# A nanobody against 3-deoxy-D-manno-octulosonic acid transferase

The surface covered by this nanobody lay mostly near the C-terminus of its target, bacterial 3-deoxy-D-manno-octulosonic acid transferase. It took in the last strand, the loops on either side and several neighbouring helices, with a mix of charged and nonpolar side chains.

Target sequence: MSNFSDFIVYADESGDHGMVSIDSQYPVFALVFCVMRKADYITSVVPAMQQIKFSIWGHDAVILHEHEIRKNKGPFAVLRINRDLRERFLSDLNALIETTPMTLFASIINKQELLEKYSDPSNPYKIALRFCMERLHVMLTKQEEYGKSIHVIFESRGKREDNELALEFRRIAGNEGQWGYRHYNFSSFGFQPVFIPKFANSSGLQLADLTARPIGLSYLRPNQRNRAFDIIEPKLEKPVKCFP

Starting nanobody: DVQLVESGGGLVQPGGSLRLSCAASGRTSSIAQMGWFRQAPGKAREFVVAIDPDGNTLDAVSLEGRFTISRDNAKNTVYLQINSLRPEDTAVYYCASSRLWTDNIEKIERLFTYWGQGTLVTVSS

Folding the sequences together gives this model.
Amino acid sequence: MSNFSDFIVYADESGDHGMVSIDSQYPVFALVFCVMRKADYITSVVPAMQQIKFSIWGHDAVILHEHEIRKNKGPFAVLRINRDLRERFLSDLNALIETTPMTLFASIINKQELLEKYSDPSNPYKIALRFCMERLHVMLTKQEEYGKSIHVIFESRGKREDNELALEFRRIAGNEGQWGYRHYNFSSFGFQPVFIPKFANSSGLQLADLTARPIGLSYLRPNQRNRAFDIIEPKLEKPVKCFP
Amino acid sequence: DVQLVESGGGLVQPGGSLRLSCAASGRTSSIAQMGWFRQAPGKAREFVVAIDPDGNTLDAVSLEGRFTISRDNAKNTVYLQINSLRPEDTAVYYCASSRLWTDNIEKIERLFTYWGQGTLVTVSS
Repeated sequence: MSNFSDFIVYADESGDHGMVSIDSQYPVFALVFCVMRKADYITSVVPAMQQIKFSIWGHDAVILHEHEIRKNKGPFAVLRINRDLRERFLSDLNALIETTPMTLFASIINKQELLEKYSDPSNPYKIALRFCMERLHVMLTKQEEYGKSIHVIFESRGKREDNELALEFRRIAGNEGQWGYRHYNFSSFGFQPVFIPKFANSSGLQLADLTARPIGLSYLRPNQRNRAFDIIEPKLEKPVKCFP
Repeated sequence: DVQLVESGGGLVQPGGSLRLSCAASGRTSSIAQMGWFRQAPGKAREFVVAIDPDGNTLDAVSLEGRFTISRDNAKNTVYLQINSLRPEDTAVYYCASSRLWTDNIEKIERLFTYWGQGTLVTVSS
């Protein structure tokens, strides 16, 4: 494992991956891989995110979470009563996304269409994961990263759920699941999943978190104004797979 | 923020061929899919064919391969070649674009948010 990739991947999702009770207001599951060079992550992303937190709260113990930011909850409650502060915070987040050298790979699963089309559909997370890993494989091939270890960082959701995701990740990385036209040799790279808790305060996971819901909304409400997606879109590798 | 302008429509005899063009301008980097829809008199608008920036195409099965889409990325223009024209091909043909990609033909129109004004194709003897 001495041959590490120059790249690091942080993954996050928007929407519930469960198929039993589908939220009619957000019947989608979106998965995002936020891919950066480690040098850019260290020199640009981490310091910039830390500086935003210092300017708003005076400390960096705040974990950025899109849902709480949007709803002005928890540590973001201060933004509800101070419009100027809220505008500066959102402007700084937008600037962070705009200036970060990164590539986003995304996959969007329509859970209701999945149930309509298939009698026993695969878990949306497993489907989206395969699509995102395929796009990552294409990028790493173009970057001539052959034989290097590449880490994909996930936020831990608990031991059972992490183990299920890790198993599927390793199946894909081992060239298993021969469905359809097989085009990718995932053995060309040392793909490794890593799970870390939310309290680890990862800048990369927080950055990925900020992108996932706007991407899901761009599918769900394509005719509505979506400024967050407009800012994210230049980083987003096309095509964004919308399944089924 | 994307503008689409169709051209090339007109009157053609059955069995003839026609080439439609659609030039895109504005925020063309946001285009994930471009394609053609048509609306015959008294009918609902229907999907014809689409193409992504890499040249991958998606076409409606019912068109029997008579409709071919191609793309000139340097000009931000897509073309629709229509061969073996039939009277039932008479319709207004619309160019459209989407910021997202899908291959779900049944639901594809929902994702297309930018539309041209349309160009009329009339097939008659």

Structures and outcomes alike were computed, not measured in an assay. Each variant was built on the best design so far, the baseline, and compared with it. Numbering runs sequentially along each chain rather than by an antibody scheme.

## N104E

Asn104, in the nanobody's CDR3, hydrogen-bonded to target Glu113 and rested against Pro244. Glutamate here was predicted to weaken binding severely. The variant could not be placed reliably on the target, so its contacts were unknown, but putting one carboxylate beside another plausibly turned a hydrogen bond into repulsion.

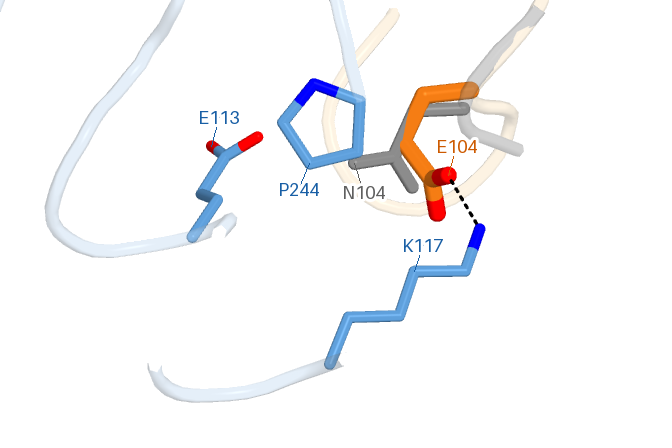
N104E is shown with target Glu113, Lys117 and Pro244, with the old side chain gray, the new one orange and target residues blue. Throughout, dashed lines are the polar contacts of just the one model drawn; a bond that most other predictions lack is treated as absent in the text.

## D54W

Asp54 in CDR2 had no consistent contact with the target. The tryptophan variant was predicted to bind more weakly. Its indole lay against target Lys238 and Pro239, while binder Ser29 and Ala32 both lost hold of Lys238. The bulky ring may have gained its place at CDR1's expense.

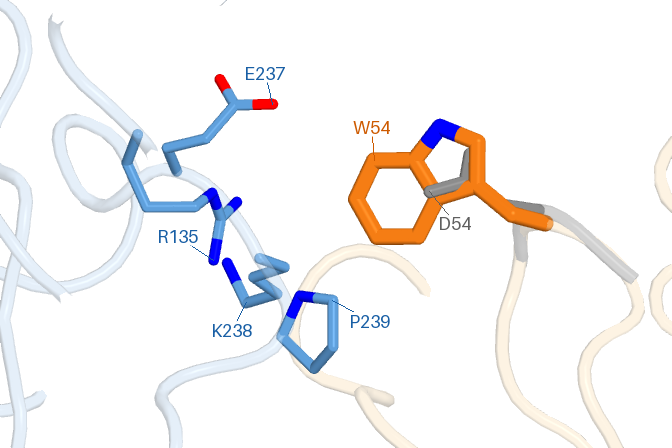
D54W is shown with target Arg135, Glu237, Lys238 and Pro239.

## S30N

Ser30 in CDR1 only grazed target Glu233 and Lys238. Asparagine was predicted to impair binding greatly. It hydrogen-bonded to Glu233, and binder Trp101 gained a backbone bond to target Val240, but binder Arg27 lost its salt bridges to Asp230 and Glu233, and binder Ala32 left Lys238. A neutral amide had probably displaced a better partner for this acidic patch.

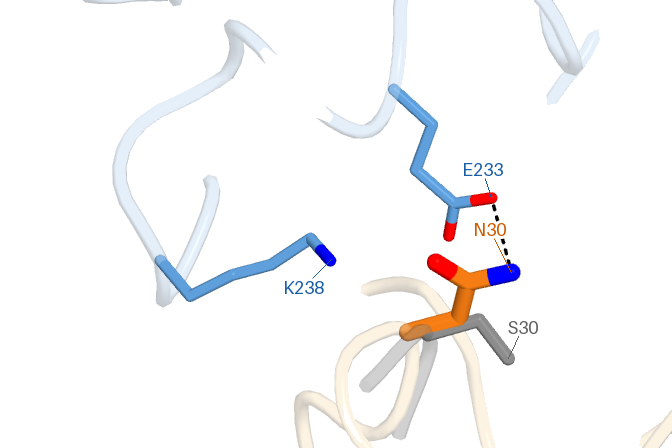
S30N is shown with target Glu233 and Lys238.

## L111M

Leu111 in CDR3 sat against target Tyr219. With methionine, the nanobody was predicted to bind far more weakly, and no dependable complex emerged. Both residues are hydrophobic, so the branched shape of leucine may have mattered against the ring.

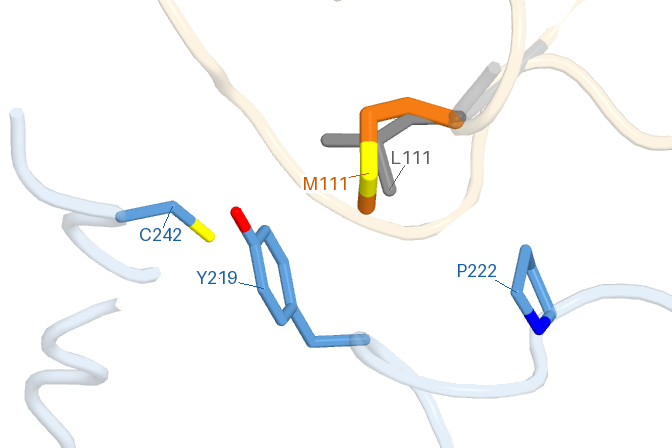
L111M is shown with target Tyr219, Pro222 and Cys242.

## I31T

Ile31 in CDR1 made only glancing contact with target Lys238. Threonine was predicted to weaken binding sharply and left the nanobody's position uncertain. So little contact did not explain the loss, although isoleucine may have supported the loop from within.

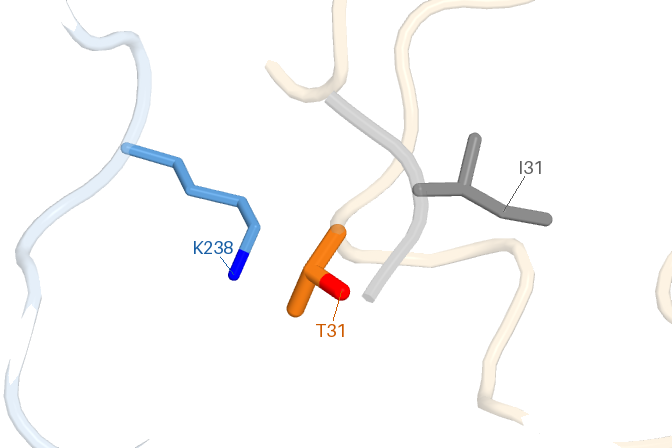
The I31T variant is laid onto the earlier design's pose, with target Lys238 drawn.

## K107S

Lys107 in CDR3 lay along target Glu113 and formed a salt bridge with Glu116. Serine left predicted binding essentially unchanged and was not kept. It hydrogen-bonded to Glu113, so either that bond compensated or the salt bridge had been worth little.

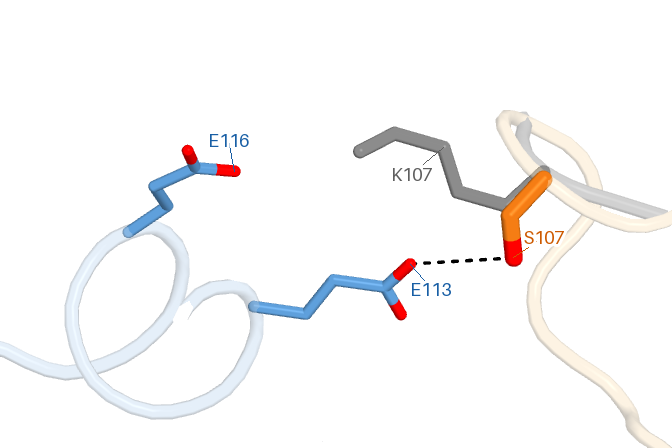
K107S is shown with target Glu113 and Glu116.

## R99V + L100P

In CDR3, Arg99 leaned on target Phe229 and paired with Asp230 and Glu233, while Leu100 nestled among target Ser218, Tyr219, Val240 and Cys242. Together the substitutions were predicted to impair binding severely, with no trustworthy arrangement of the complex. Valine removed a charge and proline may have distorted the loop, but their effects could not be separated.

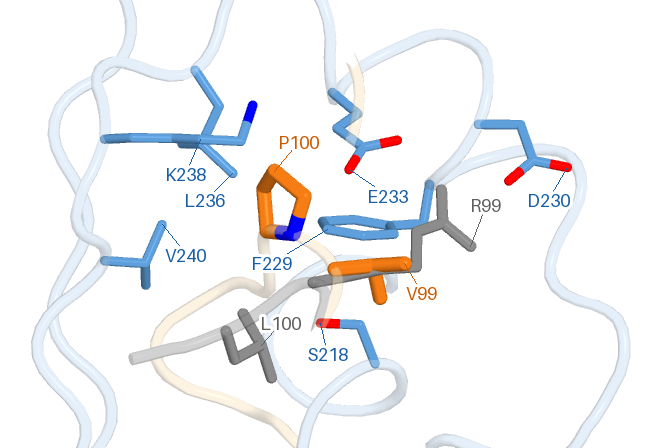
R99V + L100P is laid onto the earlier design's pose, with target residues including Ser218, Phe229, Asp230, Glu233 and Val240.

## L111V

This substitution shortened binder Leu111, the residue against target Tyr219. The variant was predicted to bind much more weakly and had no well-defined placement. Since flexible methionine had also fared badly, the site seemed to need both the reach and the shape of leucine. The starting nanobody remained the baseline.

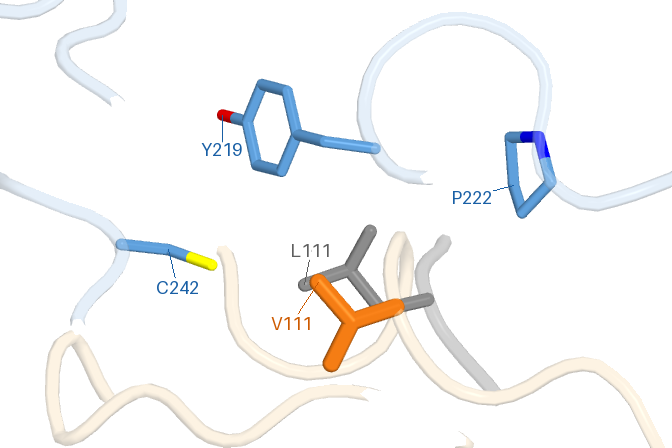
L111V is shown with target Tyr219, Pro222 and Cys242.

## L100F + D103P

Binder Leu100 occupied the pocket formed by target Ser218, Tyr219, Val240 and Cys242, and binder Asp103 made a salt bridge with Lys241. The pair was predicted to strengthen binding and became the baseline.

Phe100 kept the pocket contacts and also reached target Ile108, while Pro103 gave up the salt bridge and met target Pro244. Binder Arg99 and Trp101 gained backbone bonds to Val240, and binder Thr102 bonded to the Pro244 backbone. In CDR1, Arg27 lost its bonds to target Asp230 and Ser29 its bond to target Lys238. A fuller pocket and a stiffer loop may have seated CDR3 better along the last strand, though neither substitution was tested alone.

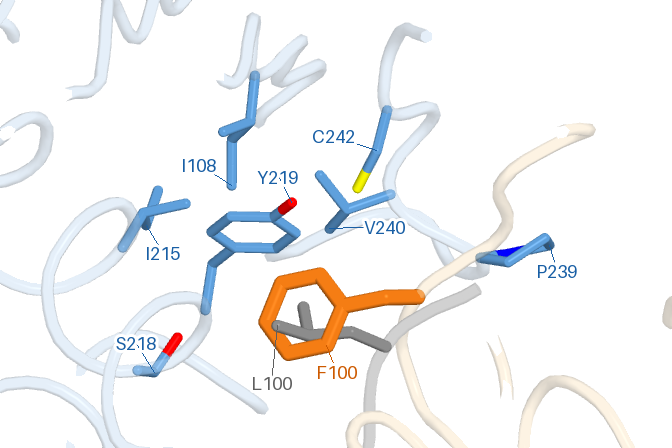
L100F is shown with target residues including Ile108, Ser218, Tyr219, Val240 and Cys242.

## T102F

Binder Thr102 now hydrogen-bonded to the backbone of target Pro244. Phenylalanine was predicted to weaken binding drastically, and the complex could no longer be modelled with confidence. The ring lacked a hydroxyl for that bond and probably crowded the end of the target chain.

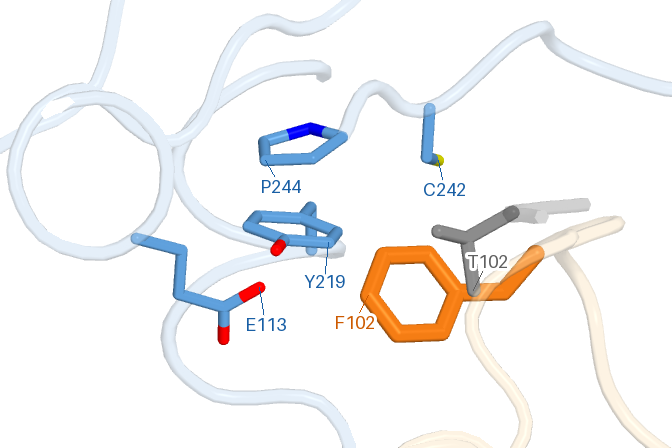
T102F is shown with target Glu113, Tyr219, Cys242 and Pro244.

## K107Y

Binder Lys107 still touched target Glu113 and paired with Glu116. Tyrosine was predicted to improve binding and was carried forward.

It hydrogen-bonded to the Glu113 backbone and spread across target Glu113, Lys117 and Pro244. Nearby, binder Asn104 moved its hydrogen bond from Glu113 to the Pro244 backbone, and binder Glu106 and Arg110 gained salt bridges to Lys117 and Glu113, respectively. Binder Pro103 left Pro244, and Arg110 released the backbone of target Tyr219. Because serine had made no difference here, the gain likely came from the phenolic ring and this rearrangement, rather than from removing a charge.

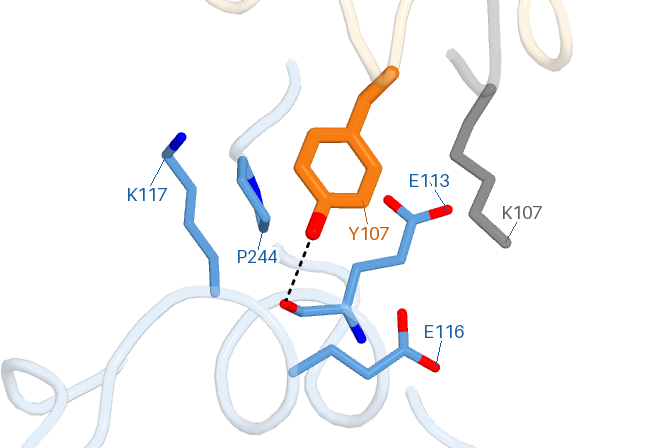
K107Y is shown with target Glu113, Glu116, Lys117 and Pro244.

## E106K

Binder Glu106 formed a salt bridge with target Lys117. Reversing its charge was predicted to impair binding. Lys106 paired with target Glu116 instead, and despite some gains elsewhere, binder Arg99 lost its backbone bond to Val240 and binder Trp101 its contact with Lys241. The change of partner may have tugged CDR3 away from the strand.

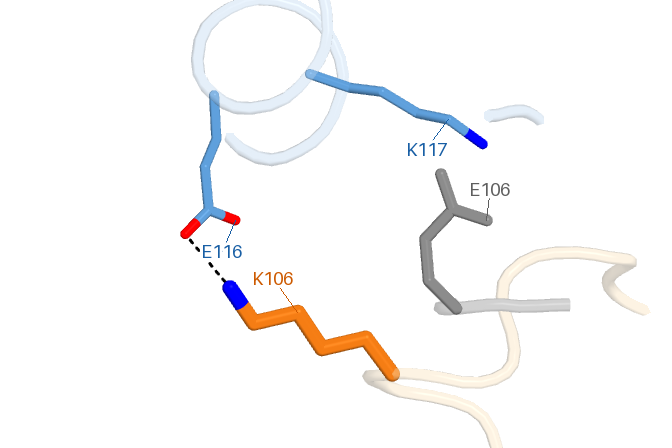
E106K is shown with target Glu116 and Lys117.

## Y107S + T113V

Binder Tyr107 covered target Glu113, Lys117 and Pro244, and binder Thr113 touched Pro222. This variant was predicted to bind more weakly. Val113 preserved the Pro222 contact, but Ser107 offered only a hydrogen bond to Glu113, and binder Asn104 shifted from Pro244 back to Glu113. Losing the ring was the likelier cause, though the valine could have contributed.

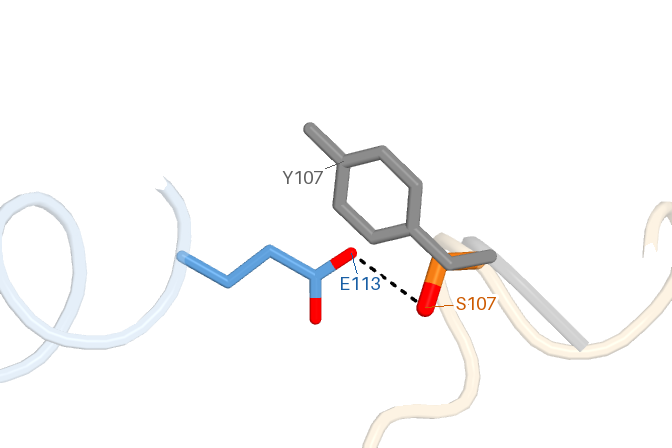
Y107S is shown with target Glu113, with the old binder laid onto the new pose.

## P53W + T113V

Pro53 in CDR2 rested on target Pro239, and Thr113 in CDR3 on target Pro222. The double substitution was predicted to leave binding about the same, so the baseline stood. Trp53 kept Pro239 and added target Arg182, while Val113 stayed on Pro222. Contacts around target Lys238 were reshuffled, and binder Phe100 lost Ile108. Gains and losses may simply have cancelled.

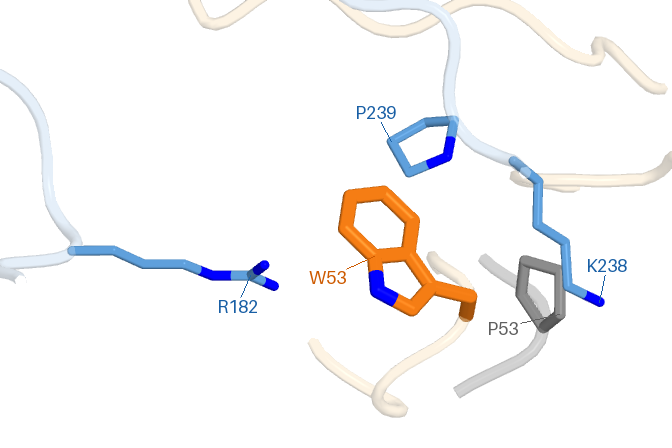
P53W is shown with target Arg182, Lys238 and Pro239.

## R27H + R99M

In this baseline, binder Arg27 paired with target Asp230 and Glu233. Binder Arg99 also paired with Glu233, lay against Phe229 and Lys238, and made a backbone bond to Val240. Replacing both arginines had little predicted effect on binding, and the variant was not adopted.

His27 hydrogen-bonded to Glu233, and Met99 retained the packing and the backbone bond. Binder Trp101 gained contact with target Phe131, while binder Asn104 lost its bond to Pro244. The salt bridges seemed dispensable in this background, provided the other contacts at these positions survived.

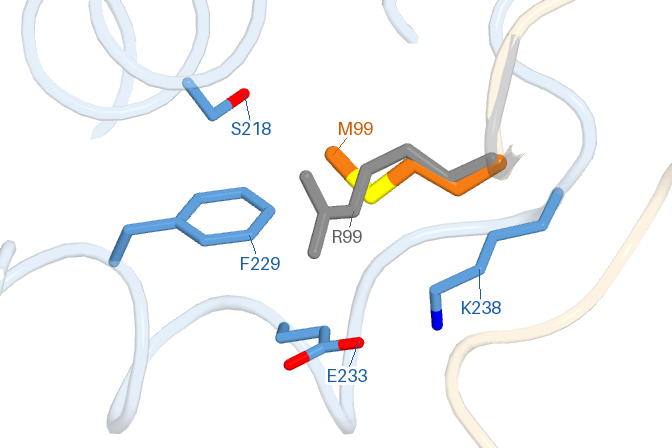
R99M is shown with target Ser218, Phe229, Glu233 and Lys238.

## N56T + Y107S

Asn56 in CDR2 just brushed target Arg182, while binder Tyr107 lay across Glu113, Lys117 and Pro244. The combination was predicted to weaken binding greatly. Thr56 remained marginal, Ser107 made only a hydrogen bond to Glu113, binder Asn104 lost its bond to Pro244, and binder Leu111 came away from target Cys242. This again pointed to the missing tyrosine, although the contacts did not clearly explain why the loss exceeded that of Y107S + T113V.

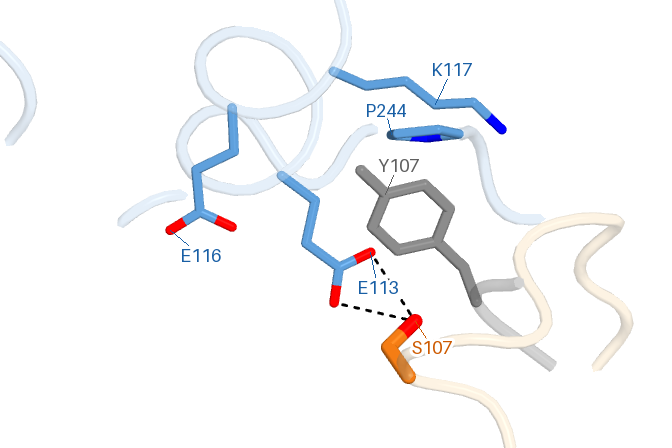
Y107S is shown with target Glu113, Glu116, Lys117 and Pro244.

## L100F + D103P + K107Y

The best design carried these three CDR3 substitutions. It had a confidently modelled interface and was predicted to bind far more tightly than the starting nanobody.

Final sequence: DVQLVESGGGLVQPGGSLRLSCAASGRTSSIAQMGWFRQAPGKAREFVVAIDPDGNTLDAVSLEGRFTISRDNAKNTVYLQINSLRPEDTAVYYCASSRFWTPNIEYIERLFTYWGQGTLVTVSS

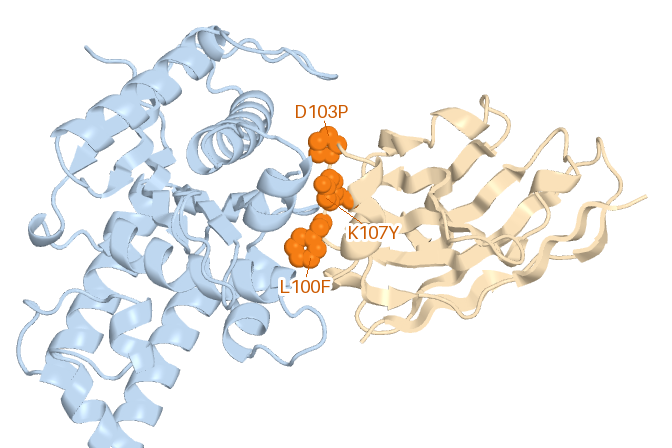
The whole final complex is shown with the target pale blue, the binder pale orange and the side chains that differ from the start as orange spheres.

The predictions favored a CDR3 laid along the target's last strand, with the backbone of binder residues 99 and 101 bonded to it. Around that pairing, they favored phenylalanine at 100, together with proline at 103, to fill the pocket between target Ile108 and Tyr219. They also favored tyrosine at 107 over target Glu113, Lys117 and Pro244, and leucine at 111 against Tyr219. The preferred polar residues on the binder were small, neutral Thr102 and Asn104 near the target's C-terminus, and acidic Glu106 facing Lys117. Binder positions 27 and 99 tolerated a joint change that kept a polar contact at the first and a long side chain at the second.

On the binder, the predictions argued against an acid at 104, a base at 106, a bulky ring at 102, a reshaped side chain at 111, and valine with proline at 99 and 100. The fringe was best left alone too: substitutions at 30, 31 and 54 were all predicted to weaken binding, even where the new side chain found contacts of its own.